An aspartate in a loop is the one non-helical residue of the site considered here, where it lies among further acidic side chains and several nonpolar ones. The target is a Bacillales protein annotated as bacteriocin-protection, YdeI or OmpD-associated, possibly a single domain of it, and the binder is a 117-residue nanobody. All structures and binding outcomes are computed, not measured.

Target sequence: MKFSRMVKLDDIYIIVGLKQQTVRKKSTASSQRVKDYIDDIPKIEEDLADVPKELAFYQSLTSGYKKDWARYVYSAKQEATREKRRQEMKEILSLGFKTKELYRQGK

Starting nanobody sequence: EVQLVESGGGLVQPGGSLRLSCVGSGRTSSILIMGWYRQAPGQEPEFLARITRRGKIAYADSVKGRFTISRDLAKSTVYLQMDYLKPEDTAVYYCNAMLFGSPDEAWGQGTQVTVSS

Computed backbone of the complex, before any changes:
């Protein structure tokens, strides 16, 4: 043992199970997964096709930062909003910031 | 690795048409964007067109309205239909692929297009 019941380290949501069985208060028969936007990462890379330096920087980011950018752009429902966010992302990446929050802090 | 092979170049009269093909092989599931460039002697390579996996297309202004990019995803093939060809379109035409998750690109060996009377 061993792992105590805390245990499945390859399983990110186990931390939730650690503290509280009540995390699963979601009453649906299966817990709904929070969309992590991993399937939108290739769309971000396509969106950066005209800015190769920024594309390479994006490709160097950790999975978490890649997903955060994908969420920022693709959680928007209107194409006009998505396009505004793409342009903002390109500017921030061109300045070498990994996130919008880091950019705002370093202004 | 991804390999690209262009075909369809040749000699054509001004005003004529050609259709280029580019077939990808190898790890084609890693291809994110396919596109076309050309290079005339003594010049830098010029971007012409690209198509993304989702089907988004971009053209250089110099060829917009005359060149059409298309693809067959099942065959990992991209095409360039070139209409109303002009002598200034004379160049070696290259196929390019950009890969998901990597800054690596694949390039074909090129196909010659010559537009002359």
């Amino acid at each position: 043992m061993k792992f105590s019941r805390m245990v499945k380290l390859d399983d990110i949501y186990i931390i939730v199970g650690l503290k509280q069985q009540t995390v699963r208060k979601k009453s649906t028969a299966s817990s709904q997964r929070v969309k992590d936007y991993i399937d939108d990462i290739p769309k971000i890379e396509e969106d950066l096709a005209d800015v190769p330096k920024e594309l390479a920087f994006y490709q160097s980011l950790t999975s978490g930062y890649k997903k955060d950018w994908a969420r920022y752009v693709y959680s928007a429902k209107q194409e006009a909003t998505r396009e505004k966010r793409r342009q903002e992302m390109k500017e921030i990446l061109s300045l070498g910031f990994k996130t919008k929050e880091l950019y705002r802090q370093g202004k | 690795e991804v390999q690209l092979v262009e075909s369809g170049g040749g000699l054509v009269q001004p005003g004529g048409s050609l259709r280029l093909s580019c077939v990808g092989s190898g790890r084609t599931s890693s291809i994110l964007i396919m596109g076309w460039y050309r290079q005339a002697p003594g010049q830098e390579p010029e971007f012409l067109a690209r198509i993304t996996r989702r089907g988004k297309i971009a053209y250089a202004d110099s060829v917009k309205g005359r060149f059409t990019i298309s693809r067959d995803l099942a065959k990992s093939t991209v095409y360039l239909q070139m209409d109303y060809l002009k002598p200034e379109d004379t160049a070696v035409y290259y196929c390019n692929a950009m890969l998901f998750g990597s800054p690596d690109e694949a390039w074909g060996q090129g196909t010659q297009v010559t537009v002359s009377s």

Numbering runs sequentially along each chain, not by an antibody scheme. Each variant is made from the running best, initially the starting nanobody, and compared with it. Substitutions are always in the binder.

The first variant has threonine in place of Ser102 in CDR3. The starting design cannot be placed reliably on the target, so the serine has no assignable contacts. The predicted verdict is a large gain, and the variant becomes the running best. The backbone of Thr102 hydrogen-bonds to target Gln59. As the side chain does not make this bond, its branching may help by shaping the loop.

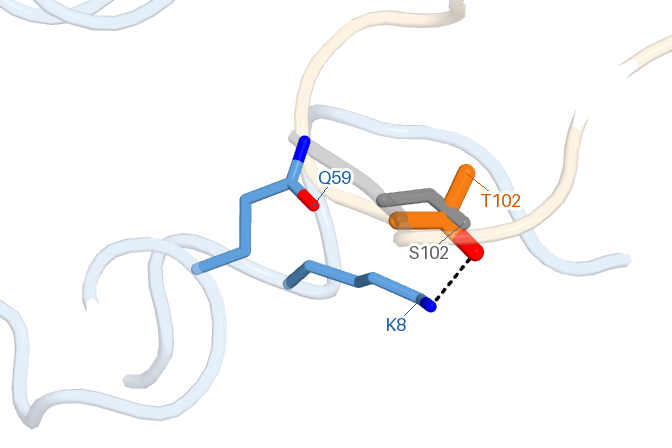
Overlay of threonine in place of Ser102 near target Lys8 and Gln59, with the old side chain gray, the new one orange and target residues blue. The close-ups each come from a single predicted structure, whose polar contacts are dashed; only those that persist from model to model count as bonds in the text.

Leucine in place of Phe100 removes a CDR3 ring that rests against target Ile41, Pro42 and Glu45. Predicted affinity decreases, and Phe100 stays. Leucine reaches only Pro42, the binder shifts, and its Arg54 loses a hydrogen bond to target Tyr74. A flat ring probably covers this stretch of helix better.

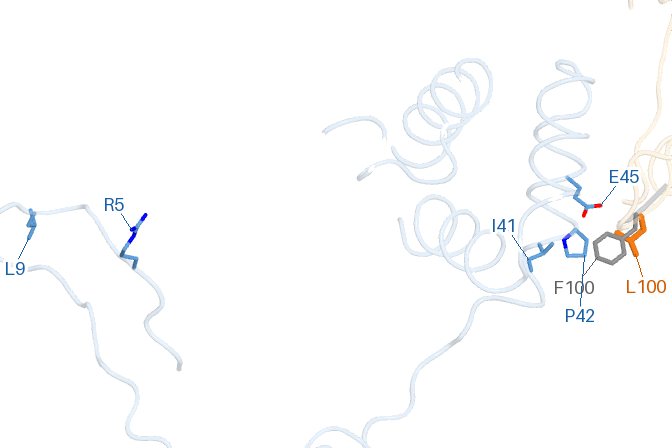
Leucine in place of Phe100, with target Ile41, Pro42 and Glu45.

In CDR1, glutamine in place of Leu32 alters a side chain lying against target Glu45 and Glu46. Judged against the running best, it confers greatly diminished predicted binding and is dropped. No reliable binding mode remains. Leucine presumably meets the hydrocarbon portions of these glutamates, a role less suited to a polar amide.

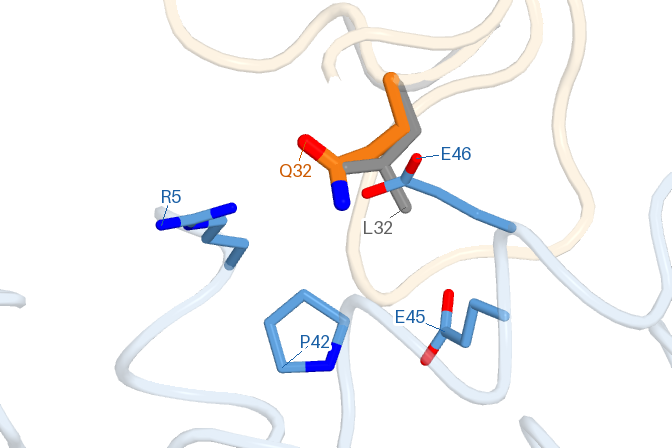
Overlay of glutamine in place of Leu32, with target Glu45 and Glu46.

One variant combines valine in place of Ile33, lysine in place of Arg54 and tyrosine in place of Phe100. Ile33 touches target Ala49, and Phe100 covers Ile41, Pro42 and Glu45. Arg54, in CDR2, forms salt bridges with target Glu46 and Asp47, packs against and hydrogen-bonds to Lys43 and Glu46, bonds to Tyr74, and sits near the like-charged Arg86. With these substitutions applied, modelled binding is enhanced, and all three enter the running best.

In the shifted pose, Val33 still meets Ala49, Lys54 keeps only the packing and salt bridge with Glu46, and Tyr100 lies against Pro42, Glu45 and Glu46, hydrogen-bonding to the last. Binder Leu32 gains target Leu55, Arg50 trades Ala49 for Pro52 and the Asp50 backbone, and Thr52 leaves Glu46. The new hydroxyl or relief of repulsion from Arg86 may help, but no single substitution can be credited.

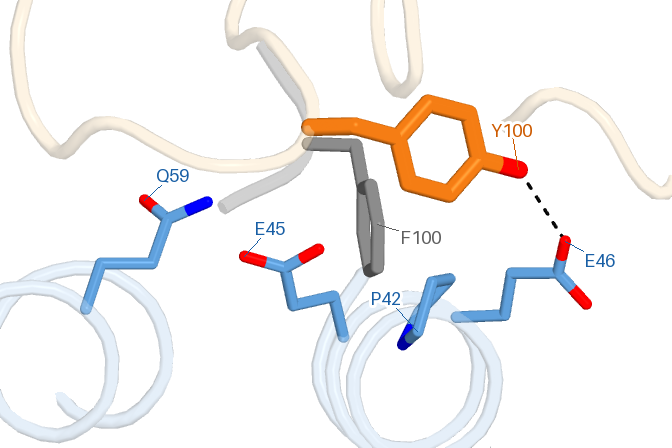
Overlay of tyrosine in place of Phe100, with target Pro42, Glu45 and Glu46.

Another combination has valine in place of Leu32, serine in place of Thr52 and aspartate in place of Met98. Leu32 now spans target Glu45, Glu46, Ala49 and Leu55, Thr52 touches Ala49, and Met98 in CDR3 rests on Pro52 and Leu55. The predicted interaction suffers severely, and the set is discarded. The model no longer settles on a pose. Each substitution trims nonpolar surface and one adds an acid near an acidic site, so the cause cannot be singled out.

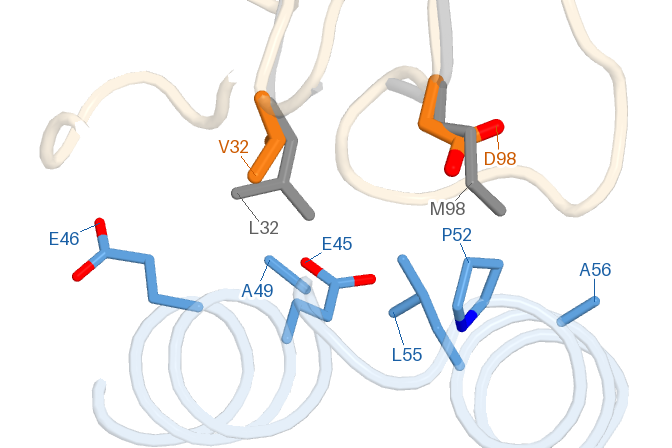
Overlay of aspartate in place of Met98 and valine in place of Leu32, with target Glu45, Ala49, Pro52 and Leu55.

Tyrosine in place of Thr102 enlarges the residue whose backbone bonds to target Gln59. Computed binding is worse than that of the running best, so threonine remains. Tyr102 only grazes Gln59, although Met98 gains target Ala56. The bulky ring may disturb the loop geometry that the bond requires.

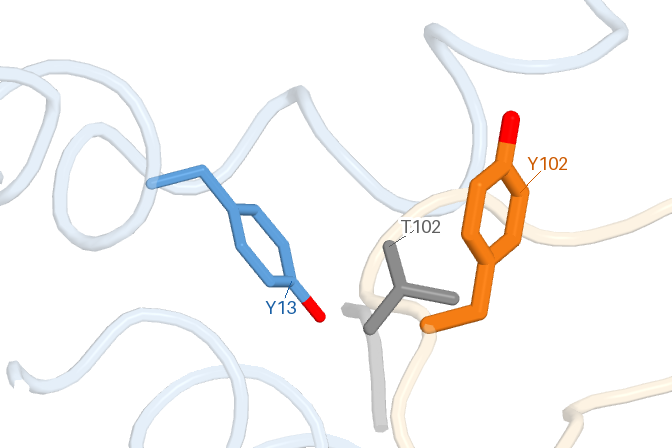
Tyrosine in place of Thr102, with target Tyr13.

Isoleucine in place of Leu32 moves the branch point of the side chain spanning target Glu45, Glu46, Ala49 and Leu55. The predicted verdict is neutral, and leucine is retained. As the pose shifts, Ile32 keeps all but Glu46, Tyr100 loses its packing against that glutamate, and Met98 gains Ala56. Similar nonpolar bulk appears sufficient.

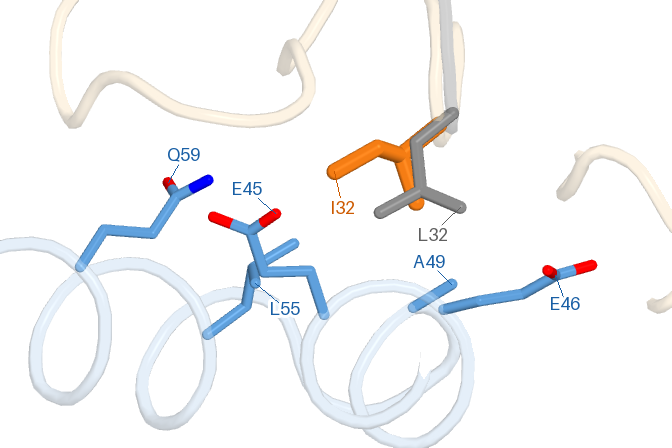
Overlay of isoleucine in place of Leu32, with target Glu45, Glu46, Ala49 and Leu55.

Isoleucine in place of Val33 restores the original residue opposite target Ala49. Expected affinity is maintained, and the running best keeps valine. Ile33 makes the same contact, while the binder shifts and Lys54 stops packing against Glu46. This suggests that valine contributed little to the earlier combined gain.

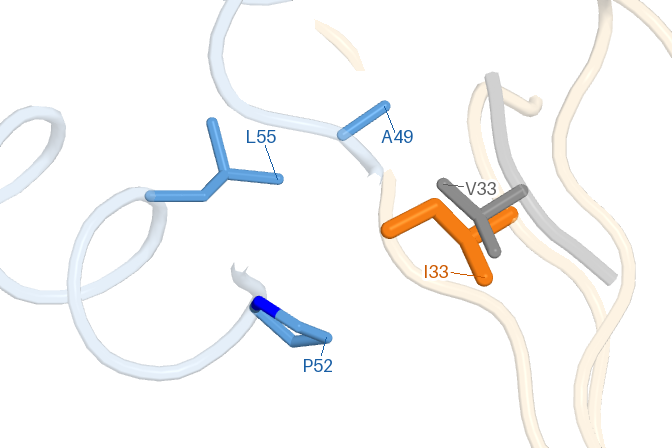
Isoleucine in place of Val33, with target Ala49, Pro52 and Leu55.

Asparagine in place of Leu32 presents a short amide where leucine covers target Glu45, Glu46, Ala49 and Leu55. Against the running best, it confers diminished predicted binding and is not kept. Asn32 hydrogen-bonds to the Glu45 backbone but loses the packing, for which the bond apparently cannot compensate.

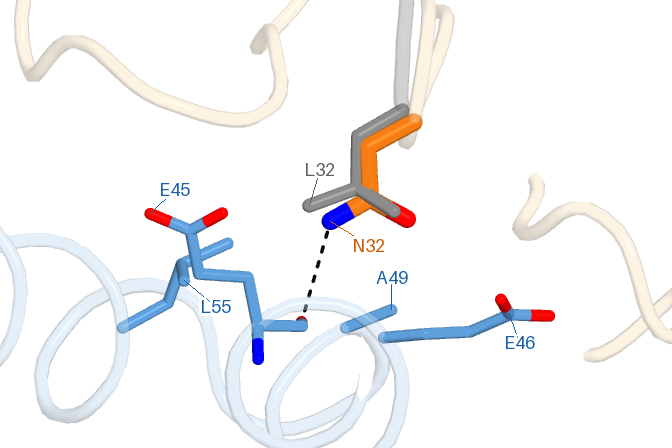
Asparagine in place of Leu32, with target Glu45, Glu46, Ala49 and Leu55.

Glutamate in place of Lys56 reverses a CDR2 charge that lies against target Asp50 in a salt bridge. With this substitution applied, modelled binding is maintained, and lysine stays. Glu56 sits near the like-charged Asp50, and Lys54 loses its packing against Glu46. The contacts do not explain this tolerance, though solvent may screen the charges.

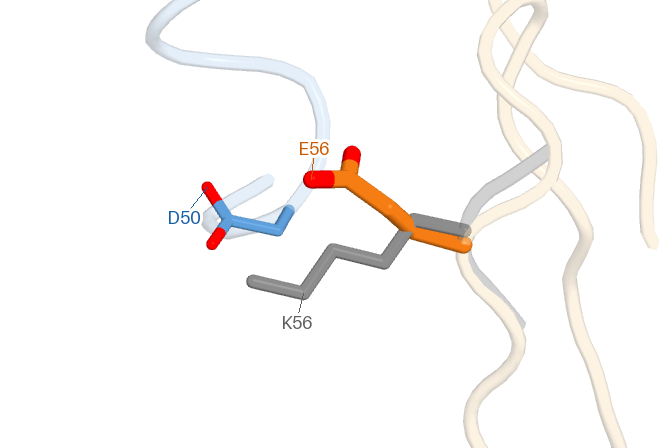
Glutamate in place of Lys56, with target Asp50.

Phenylalanine in place of Thr102 puts a nonpolar ring on the residue that bonds to target Gln59. The predicted interaction suffers greatly, and threonine is kept. No dependable pose is found. As with tyrosine, a ring seems ill suited to this part of the loop.

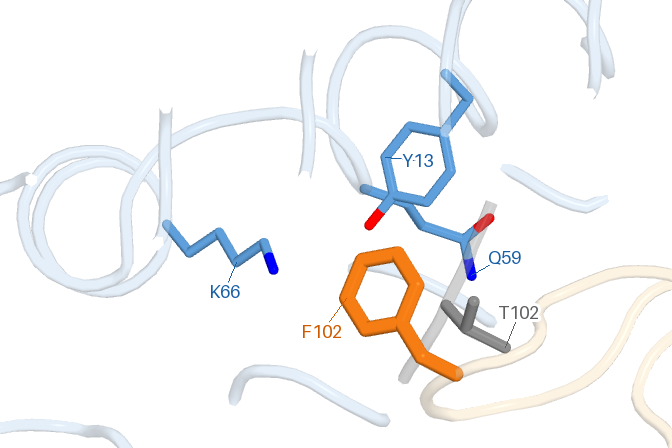
Overlay of phenylalanine in place of Thr102, with target Tyr13, Gln59 and Lys66.

Tryptophan in place of Asp104 changes a CDR3 residue that has no persistent target contact. Computed binding is on par with that of the running best, which keeps aspartate. The pose shifts and Trp104 reaches target Gly17, a contact outside the main site that seems to add little.

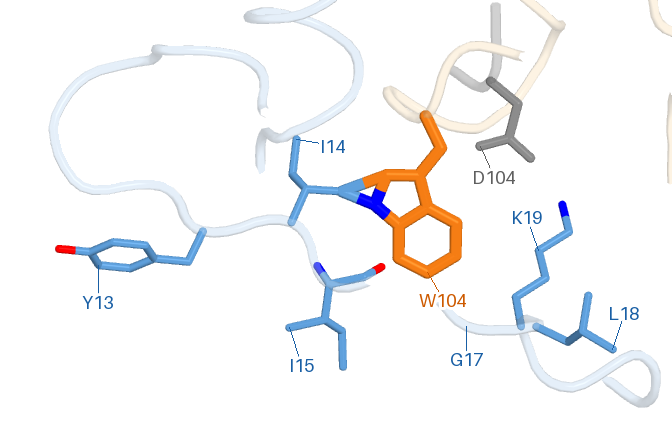
Tryptophan in place of Asp104, with target Gly17 and its neighbors.

Glutamate in place of Leu32 sets a carboxylate where leucine meets target Glu45, Glu46, Ala49 and Leu55. The predicted verdict is a large loss, and the variant is set aside. The binder adopts a different pose, with Glu32 against target Ile38 and near the like-charged Asp39. Lost nonpolar packing and repulsion from the glutamates probably disfavor the former arrangement.

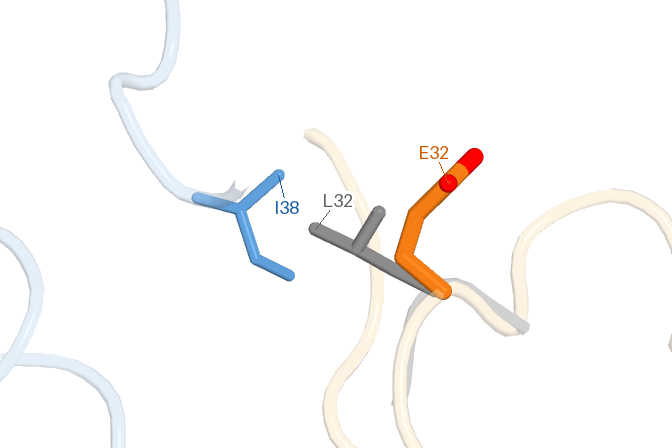
Overlay of glutamate in place of Leu32, with target Ile38.

Phenylalanine in place of Leu32 offers a ring to the same patch of target Glu45, Glu46, Ala49 and Leu55. Predicted affinity is maintained, and leucine stays. Phe32 touches all but Ala49, while binder Arg50, Thr52 and Lys54 lose their packing against Pro52, Ala49 and Glu46, respectively. Nonpolar character seems to matter more here than exact shape.

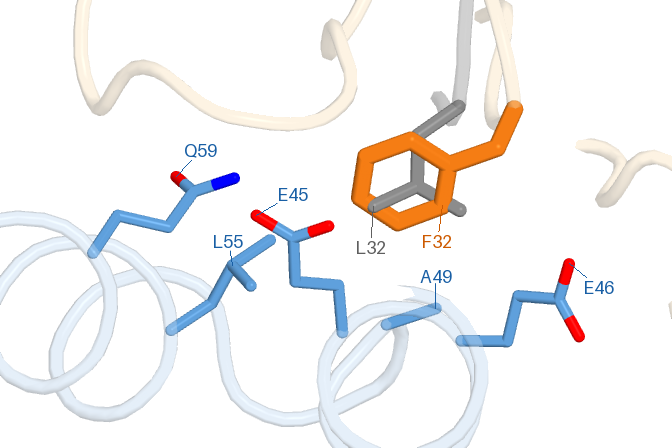
Phenylalanine in place of Leu32, with target Glu45, Glu46, Ala49 and Leu55.

Arginine in place of Leu32 is combined with tyrosine in place of both Pro103 and Asp104. Leu32 covers the patch from target Glu45 to Leu55, Pro103 rests on Gln59, and Asp104 has no lasting partner. Judged against the running best, the set confers greatly diminished predicted binding and is dropped. The binder cannot be placed reliably. Losing either the leucine or the loop-stiffening proline could be responsible, but the effects are inseparable.

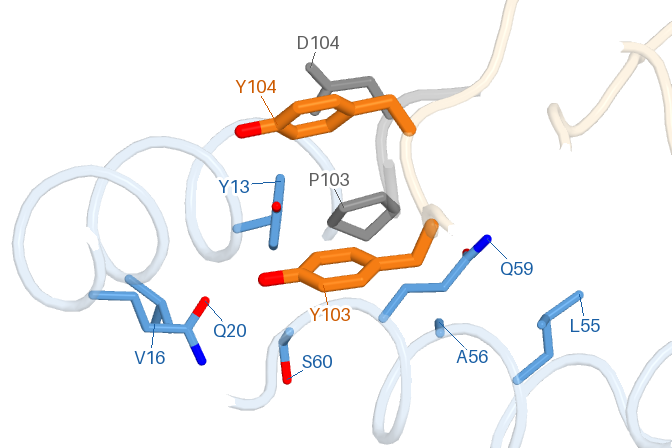
Overlay of tyrosine in place of Pro103 and Asp104, with target Tyr13, Ala56 and Gln59.

Leucine in place of Asp104 is tested alone, again replacing a residue without a stable target partner. With it applied, modelled binding is sharply reduced, so aspartate remains. The pose shifts, and Leu104 finds no steady partner either. The contacts do not explain why leucine is costly where tryptophan is tolerated.

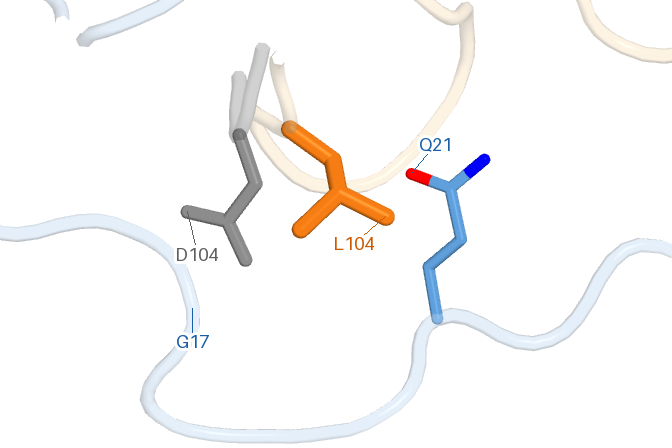
Overlay of leucine in place of Asp104, with target Gly17 and Gln21.

Histidine in place of Tyr100 shrinks the ring that lies against target Pro42, Glu45 and Glu46 and hydrogen-bonds to Glu46. The predicted interaction is essentially unaffected, and tyrosine is retained. His100 packs against Pro42 and bonds to Glu45, while binder Thr52 gains Asp50 and Arg53 forms a salt bridge with Glu46. These additions may offset the smaller ring.

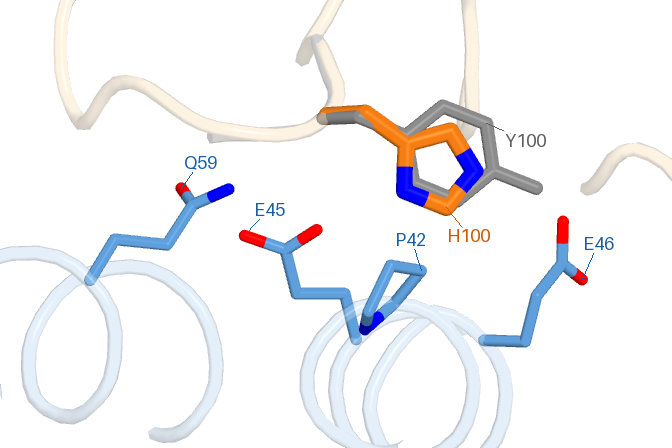
Histidine in place of Tyr100, with target Pro42, Glu45 and Glu46.

Arginine in place of Met98 introduces a charge on a side chain resting against target Pro52 and Leu55. Computed binding is better than that of the running best, and the substitution is adopted. Arg98 keeps the same partners and forms no salt bridge, so the contacts alone do not explain the gain. Its hydrocarbon stem probably stands in for methionine, and its charge may complement the acidic site from a distance.

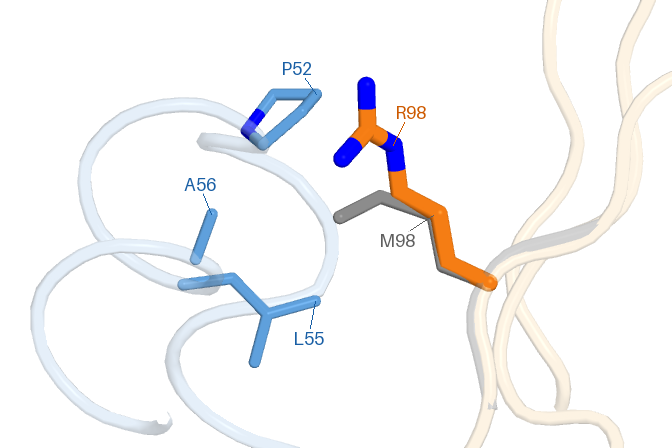
Overlay of arginine in place of Met98, with target Pro52, Leu55 and Ala56.

This variant is the best overall, with a confidently modelled interface and far better predicted binding than the start. It carries Val33, Lys54, Arg98, Tyr100 and Thr102.

Final nanobody sequence: EVQLVESGGGLVQPGGSLRLSCVGSGRTSSILVMGWYRQAPGQEPEFLARITRKGKIAYADSVKGRFTISRDLAKSTVYLQMDYLKPEDTAVYYCNARLYGTPDEAWGQGTQVTVSS

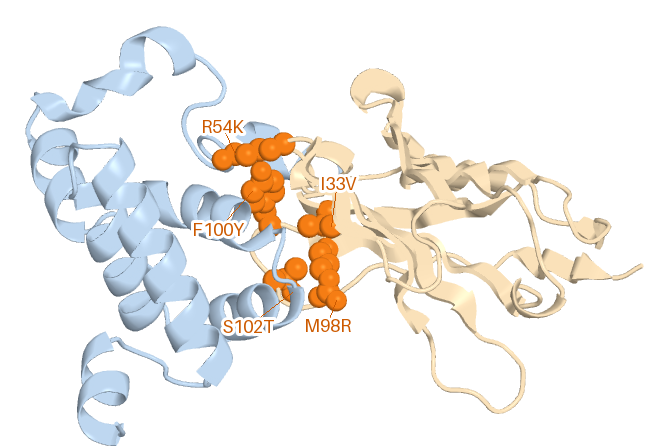
The final complex, with the target pale blue, the binder pale orange and side chains that differ from the start as orange spheres.

Against this target, the predictions favor nonpolar packing even on an acidic surface. Binder position 32 suits leucine, isoleucine or phenylalanine against the patch formed by target Glu45, Glu46, Ala49 and Leu55, and valine or isoleucine serves at 33 opposite Ala49. Position 100 suits a ring, such as tyrosine or histidine, beside target Pro42 and the glutamates. At 98, arginine is preferred to methionine over Pro52 and Leu55. Threonine is favored at 102, within a CDR3 whose backbone bonds to target Gln59 through Leu99 and Thr102 and to Glu45 through Gly101.

Among the binder's other basic residues, Lys54 pairs with target Glu46, Arg50 bonds to the Asp50 backbone and Arg27 to Ser4, though none is tested alone, and the salt bridge from Lys56 to Asp50 appears dispensable. The predictions argue against amides or an acid at 32, leucine at 100 or 104, and aromatic rings at 102.